Mutations in a minibinder against a Marinobacter antitoxin domain

The target is an antitoxin Xre/MbcA/ParS-like toxin-binding domain-containing protein from Marinobacter, possibly a single domain of it. The binder is a helical miniprotein of 70 residues.

Target sequence: MSQAKRWVTGVTDVNEEEVVAELREQVYREVVALWEGDKANADRWLSSPIRALGDRTPISMMETKPELQKIRSLIDKWQRGAVS

Starting binder: EINFYKLLRKLLRKYLKKSKKRLTKRKKKLIKEAYFQVMQALLNNEDPDEKDALKYFKKVKKAFKKIIKN

Structure prediction before any mutation:
């Protein structure tokens, strides 16, 4: 079993690019959940400039771990009833 | 403390999930669009107060009623 087996099983060292890609996937799933499973609306929101992000789109902020964690924090705030 | 995200989800589910009159594809699309606009407005507001959130909730509820009626 070759190099492909190691990638499939995940027994090799995980690099930072794979860690970030996995986090990006998790955050995307959390965004979709925010929209009740509506991927079309989730994708629309991801592509819309948001004041909370300094008028950046959420999709433009899904490149690094700190950016992904910021989006996750916003989602978590809203899901837990941030209006007080 | 009011959780407007949960209230909006509940309202959406109510209008999409059950209707003895069956919704057309057009009405379902309009309902989802109205929901998107209000959710986006709430999510776009860094620190919405209760008054702003109630305003958005009333707006979407009125839109849903109008869509169902027409």

The target's site includes helical residues Leu34, Trp35, Asn41, Arg44, Trp45 and Lys77 to Arg80, with loops contributing Glu36, Asp38, Ser48 to Ala52, and Gly81. All structures and outcomes here come from computational prediction, and none is measured. Each trial mutates the parent sequence, the best binder so far, and is compared with it.

Trial 1. Phe36Ala/Leu43Ala is predicted to weaken binding sharply. In the parent's second helix, Phe36 lies against target Trp35, Asn41, Arg44 and Trp45, and Leu43 against target Leu34, Trp35, Trp45 and Trp78. The mutant cannot be placed reliably on the target. Alanine probably leaves this largely aromatic surface uncovered, though the cost of each mutation is not separated.

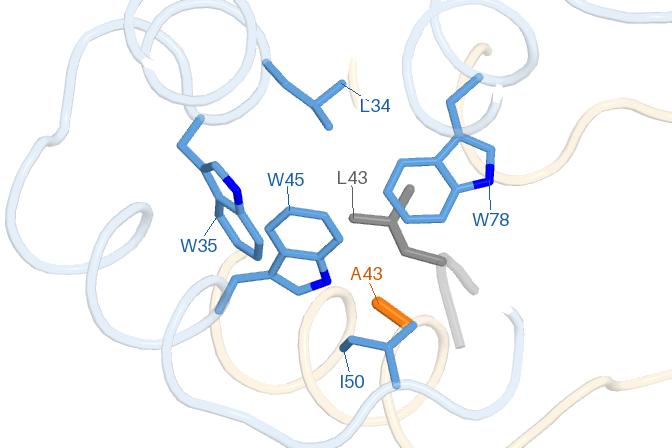
Leu43Ala beside target Leu34, Trp35, Trp45 and Trp78, with the old side chain gray, the new one orange and target residues blue. Only one of the repeated predictions is pictured each time, with dashes for its possible hydrogen bonds; the text counts only contacts that most of the models share.

Trial 2. Met39His/Glu50Leu weakens predicted binding. Binder Met39, in the second helix, rests on target Leu34 and Trp35, while Glu50 in the third only grazes target Val83. No dependable complex emerges. A polar histidine ring may suit this nonpolar patch less well than flexible methionine.

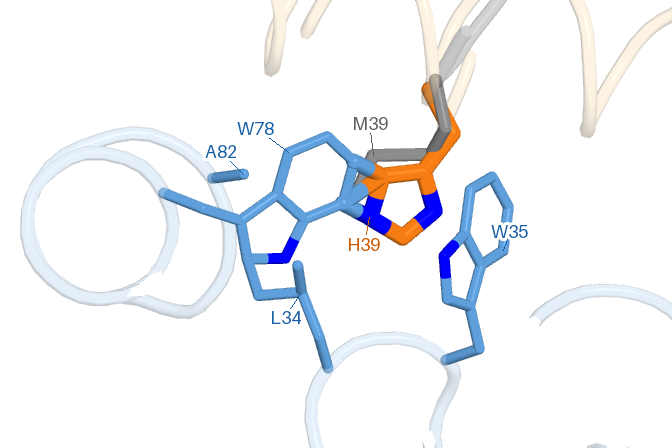
Met39His near target Leu34, Trp35 and Trp78.

Trial 3. Glu46Asp/Ala53Ile leaves predicted binding about unchanged. The shorter Asp46 keeps the binder loop's backbone hydrogen bond to target Lys77 but loses contact with target Arg51 and Ala52. In the third helix, Ile53 gives up alanine's contact with target Val83. Gains elsewhere, including a salt bridge from binder Lys32 to target Asp38, may offset the losses. The parent is retained.

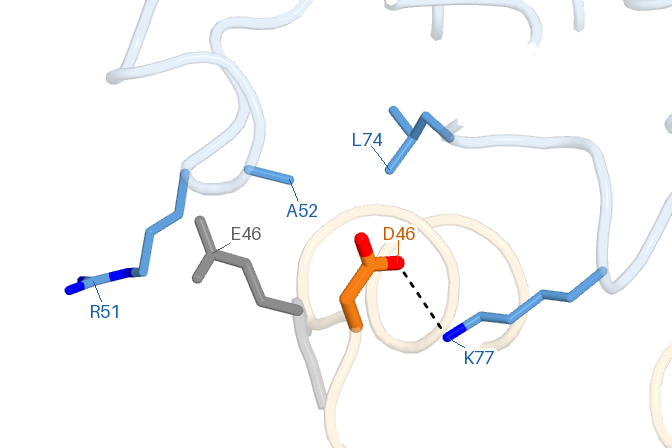
Glu46Asp with target Arg51, Ala52 and Lys77.

Trial 4. With Asn3His/Met39Tyr, binding is predicted to weaken. Asn3, in the binder's opening loop, hydrogen-bonds to the backbone of target Gln79 and touches target Gly81. The mutant's position is too uncertain to assign contacts. Histidine may not reproduce that bond, or tyrosine may be too bulky beside target Leu34 and Trp35.

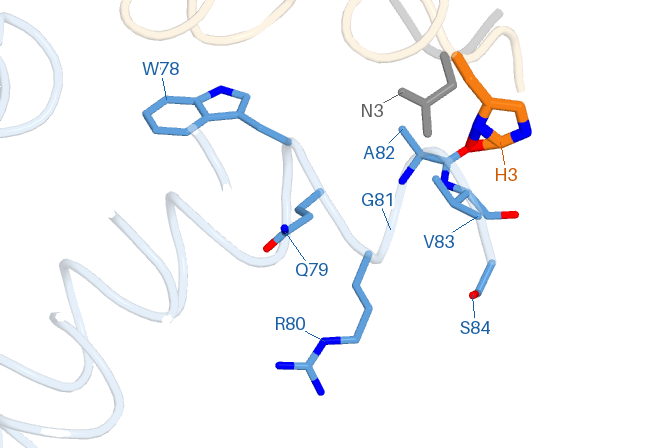
Asn3His alongside target Gln79, Arg80 and Gly81.

Trial 5. Glu1Arg/Leu42Phe is predicted to strengthen binding. Binder Glu1 only brushes target Val83 and Ser84, and Leu42, in the second helix, only brushes target Trp78. Neither replacement makes a steady contact with the target, so the contacts do not explain the gain. Both mutations enter the parent sequence.

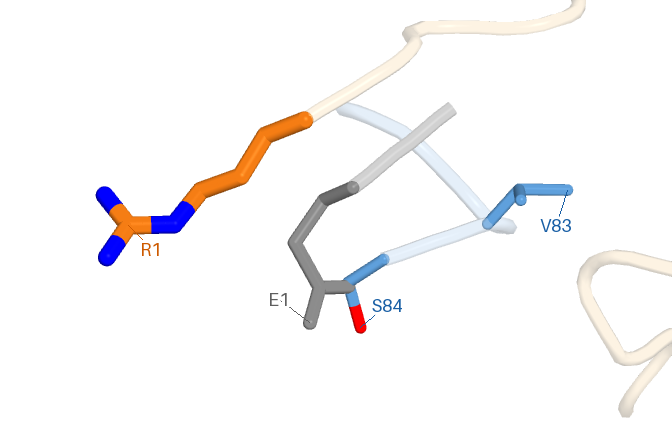
Glu1Arg near target Val83 and Ser84.

Trial 6. Predicted binding weakens with Met39Arg/Asn44Ser. Binder Arg39 retains contact with target Trp35 and adds a hydrogen bond to the backbone of target Leu34. Ser44, in the second helix, replaces asparagine's glancing contacts with packing against target Ile50 and a backbone hydrogen bond to target Ala52. However, binder Tyr5, Arg13 and Tyr35 lose their links to target Leu34, Glu36 and Trp35, respectively. The new bonds apparently do not compensate.

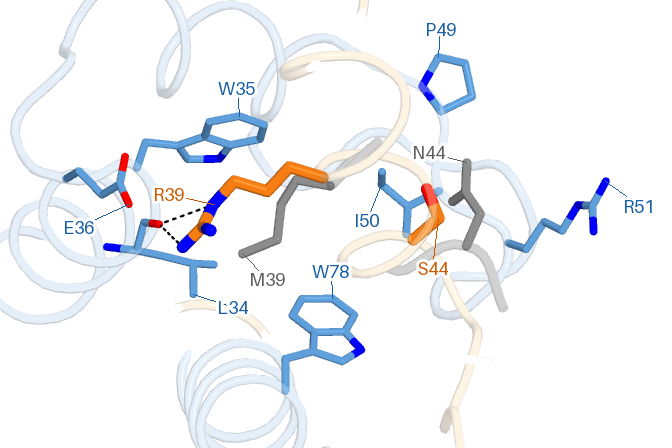
Met39Arg and Asn44Ser with target Leu34, Trp35, Ile50 and Arg51.

Trial 7. Leu12Tyr alone is predicted to strengthen binding. Both leucine and tyrosine at this position in the binder's first helix contact target Glu36, and binder Arg13 now also packs against that glutamate. A broad ring with a polar hydroxyl may suit an acidic neighbour better than leucine does. Tyr12 is carried forward.

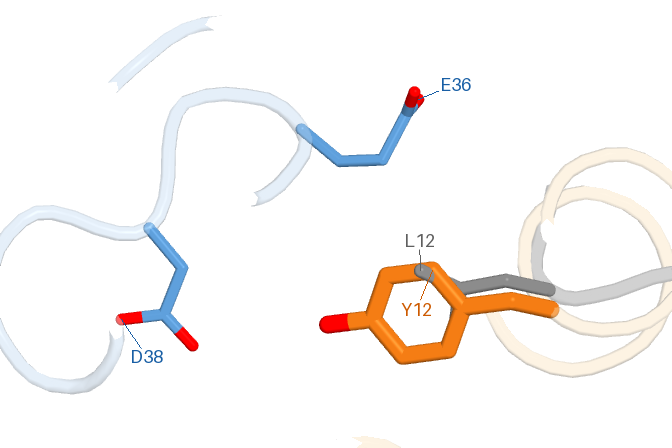
Leu12Tyr beside target Glu36 and Asp38.

Trial 8. Met39Pro/Asp49His is predicted to weaken binding greatly. Binder Pro39 still meets target Trp35 and also reaches target Trp78, while loop residue 49 stays at the fringe near target Val83. These contacts do not account for the loss. Proline lacks a backbone NH and may strain the second helix.

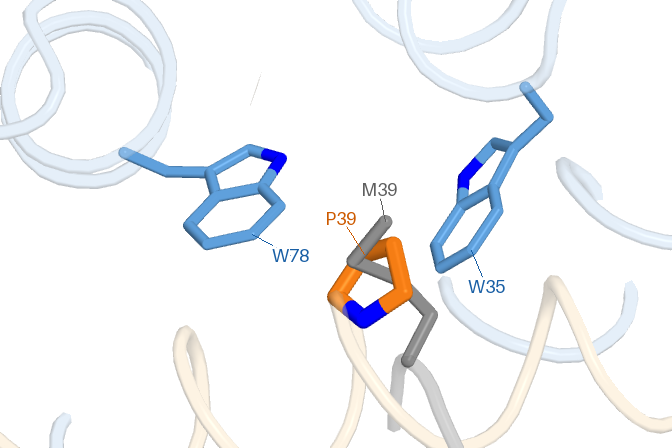
Met39Pro with target Trp35 and Trp78.

Trial 9. For Arg13Lys/Phe36Trp, the prediction is much weaker binding. Binder Lys13 still touches target Glu36 but loses arginine's salt bridge. Binder Trp36 keeps contact with target Trp35, Asn41 and Arg44 and hydrogen-bonds to the Asn41 backbone, yet no longer meets target Trp45. Either the lost ion pair or a poorer fit of the larger ring could be responsible.

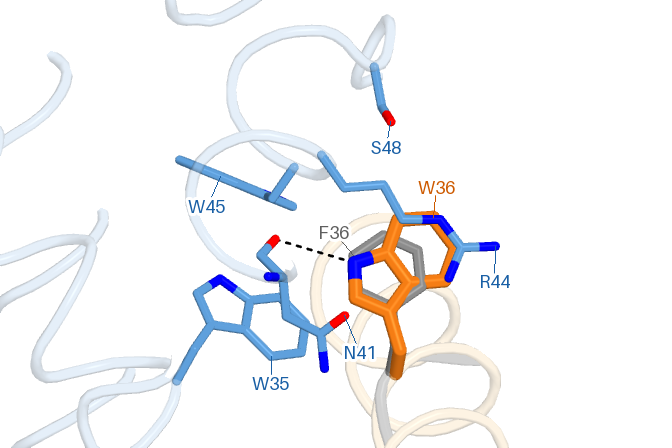
Phe36Trp among target Trp35, Asn41, Arg44 and Trp45.

Trial 10. Asn3Leu/Lys32Leu also weakens predicted binding substantially. Binder Leu3 has no side-chain amide to bond with the backbone of target Gln79, and only skims target Arg80 and Gly81. In the second helix, position 32 loses its backbone hydrogen bond to target Asn41, leaving faint contact with target Asp38 and Asn41. Leucine seems poorly matched to one or both polar surroundings.

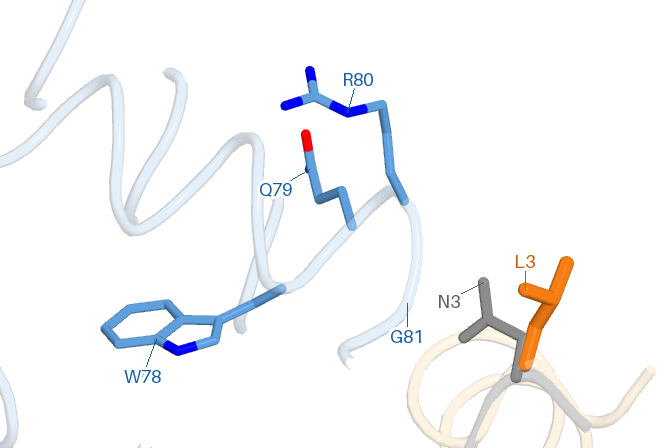
Asn3Leu near target Gln79, Arg80 and Gly81.

Trial 11. Met39Val/Glu46Tyr is predicted to weaken binding. Binder Val39 preserves contact with target Trp35. Tyr46 settles against target Ala52, Leu74 and Lys77, whereas this parent's Glu46 only grazes target Arg51 and Ala52. The contacts offer no clear cause, although valine is a poorer helix former than methionine and tyrosine removes a negative charge near basic target residues.

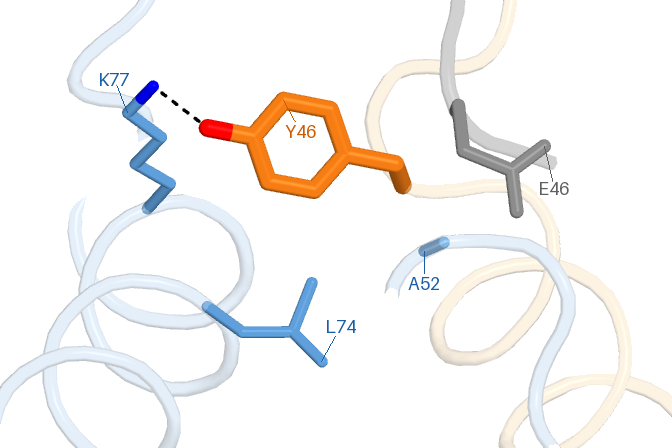
Glu46Tyr with target Ala52, Leu74 and Lys77, the old binder laid onto the new pose.

Trial 12. Val38Tyr/Pro48Leu strengthens predicted binding. Position 38, in the binder's second helix, has no steady target contact before or after, and Leu48 loses the loop proline's slight contact with target Val83. Elsewhere, binder Gln40 gains a hydrogen bond to target Trp45. The benefit may be indirect, through a change in how the helix sits. Both mutations join the parent sequence.

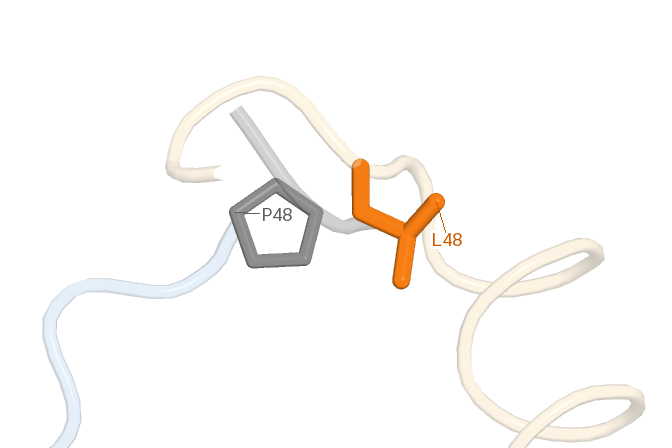
Pro48Leu, with no target residue close enough to draw.

Trial 13. Tyr35Ile/Met39Arg is predicted to weaken binding severely. Binder Tyr35 and Met39, a helical turn apart, both rest on target Trp35, and the mutant has no reliable bound arrangement. Removing an aromatic ring while introducing a charge probably spoils the covering of this tryptophan.

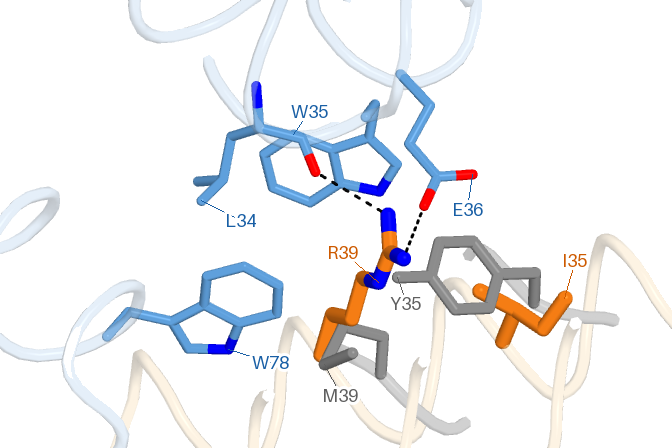
Tyr35Ile and Met39Arg around target Leu34, Trp35 and Trp78.

Trial 14. Binding is predicted to weaken with Lys32Leu/Asn44Tyr. Binder position 32 again loses its backbone bond to target Asn41. In this parent, Asn44 touches target Arg51 and hydrogen-bonds to its backbone. Tyr44 instead spreads over target Pro49, Ile50 and Arg51 and bonds to target Asp55, while binder Gln40 loses its bond to target Trp45. The wider contact seems not to repay the lost hydrogen bonds.

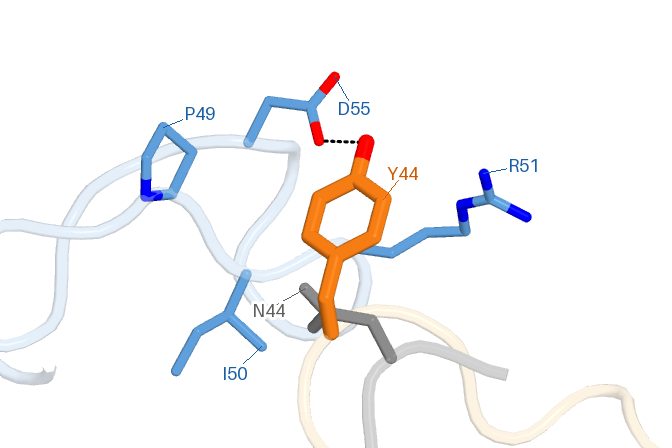
Asn44Tyr with target Pro49, Ile50, Arg51 and Asp55.

Trial 15. The single mutation Asn45Gly is predicted to weaken binding. Neither residue at this binder loop position steadily contacts the target. Binder Lys17 gains a salt bridge and a hydrogen bond to target Glu36, but Gln40 loses its bond to target Trp45 and Asn44 its packing against target Arg51. Glycine's flexibility may loosen the end of the second helix.

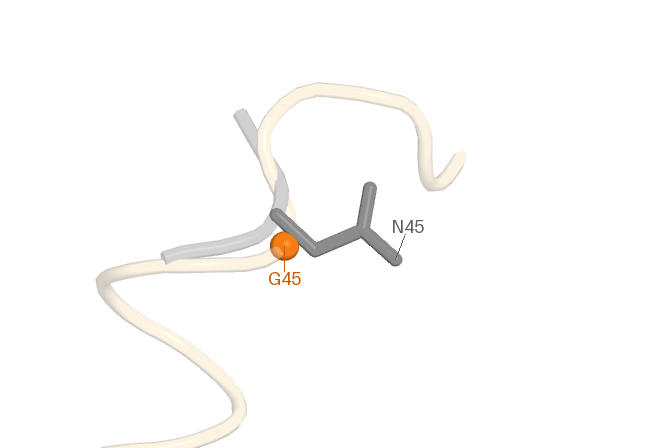
Asn45Gly, with no target residue near enough to be shown.

Trial 16. Tyr5Met/Asn44Ser brings a large predicted weakening of binding. Met5, in the binder's first helix, touches target Leu34, Trp78 and Gln79 just as tyrosine does. Ser44 loses the hydrogen bond to target Arg51 and only brushes that loop, and the bond from binder Gln40 to target Trp45 disappears. These polar losses are a plausible cause, though removing the tyrosine ring may also matter.

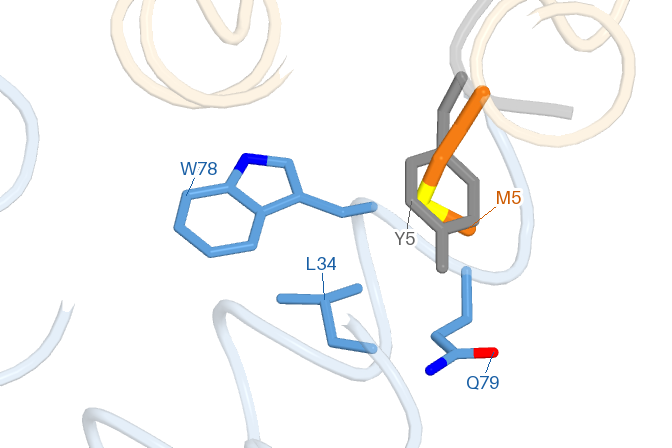
Tyr5Met beside target Leu34, Trp78 and Gln79.

The best design is that of trial 12, carrying Glu1Arg/Leu12Tyr/Val38Tyr/Leu42Phe/Pro48Leu. It is predicted to bind much more strongly than the starting binder, with a confidently modelled interface.

Final binder: RINFYKLLRKLYRKYLKKSKKRLTKRKKKLIKEAYFQYMQAFLNNEDLDEKDALKYFKKVKKAFKKIIKN

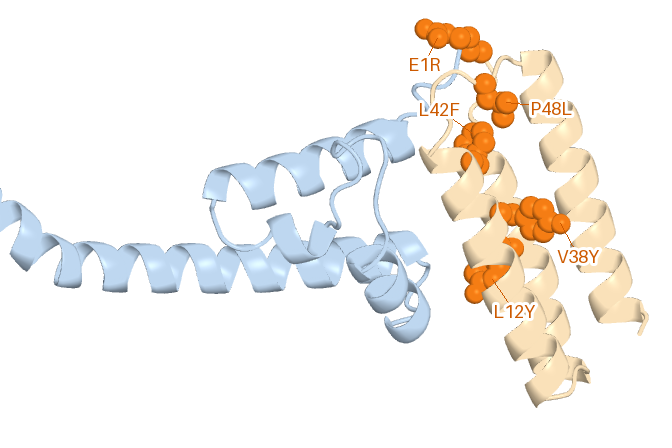
The final complex, with the target pale blue, the binder pale orange and side chains that differ from the start as orange spheres.

The predictions favor a binder that covers the target's tryptophans with aromatic and nonpolar side chains. Binder Tyr35 and Met39 meet target Trp35, Phe36 spans target Trp35 and Trp45, and Tyr5 and Leu43 meet target Trp78. Around this core, they favor binder Tyr12 and Arg13 at target Glu36, with Arg9 alongside and arginine supplying the salt bridge. The polar edge pairs binder Gln40 with target Trp45, Asn44 with target Arg51, Glu46 with target Lys77, and the Lys32 backbone with target Asn41. Retaining binder Asn3 and Asn45 is also favored.

The predictions disfavor trimming binder Phe36 and Leu43 together, leucine at positions 3 and 32, and glycine at 45. Every variant replacing Met39 fares worse, though each carries a second mutation, and of the favored changes only Leu12Tyr is tested alone. New contacts often accompany weaker predicted binding, so the designs that fare best preserve the core and its polar edge while changing residues at or beyond the margin.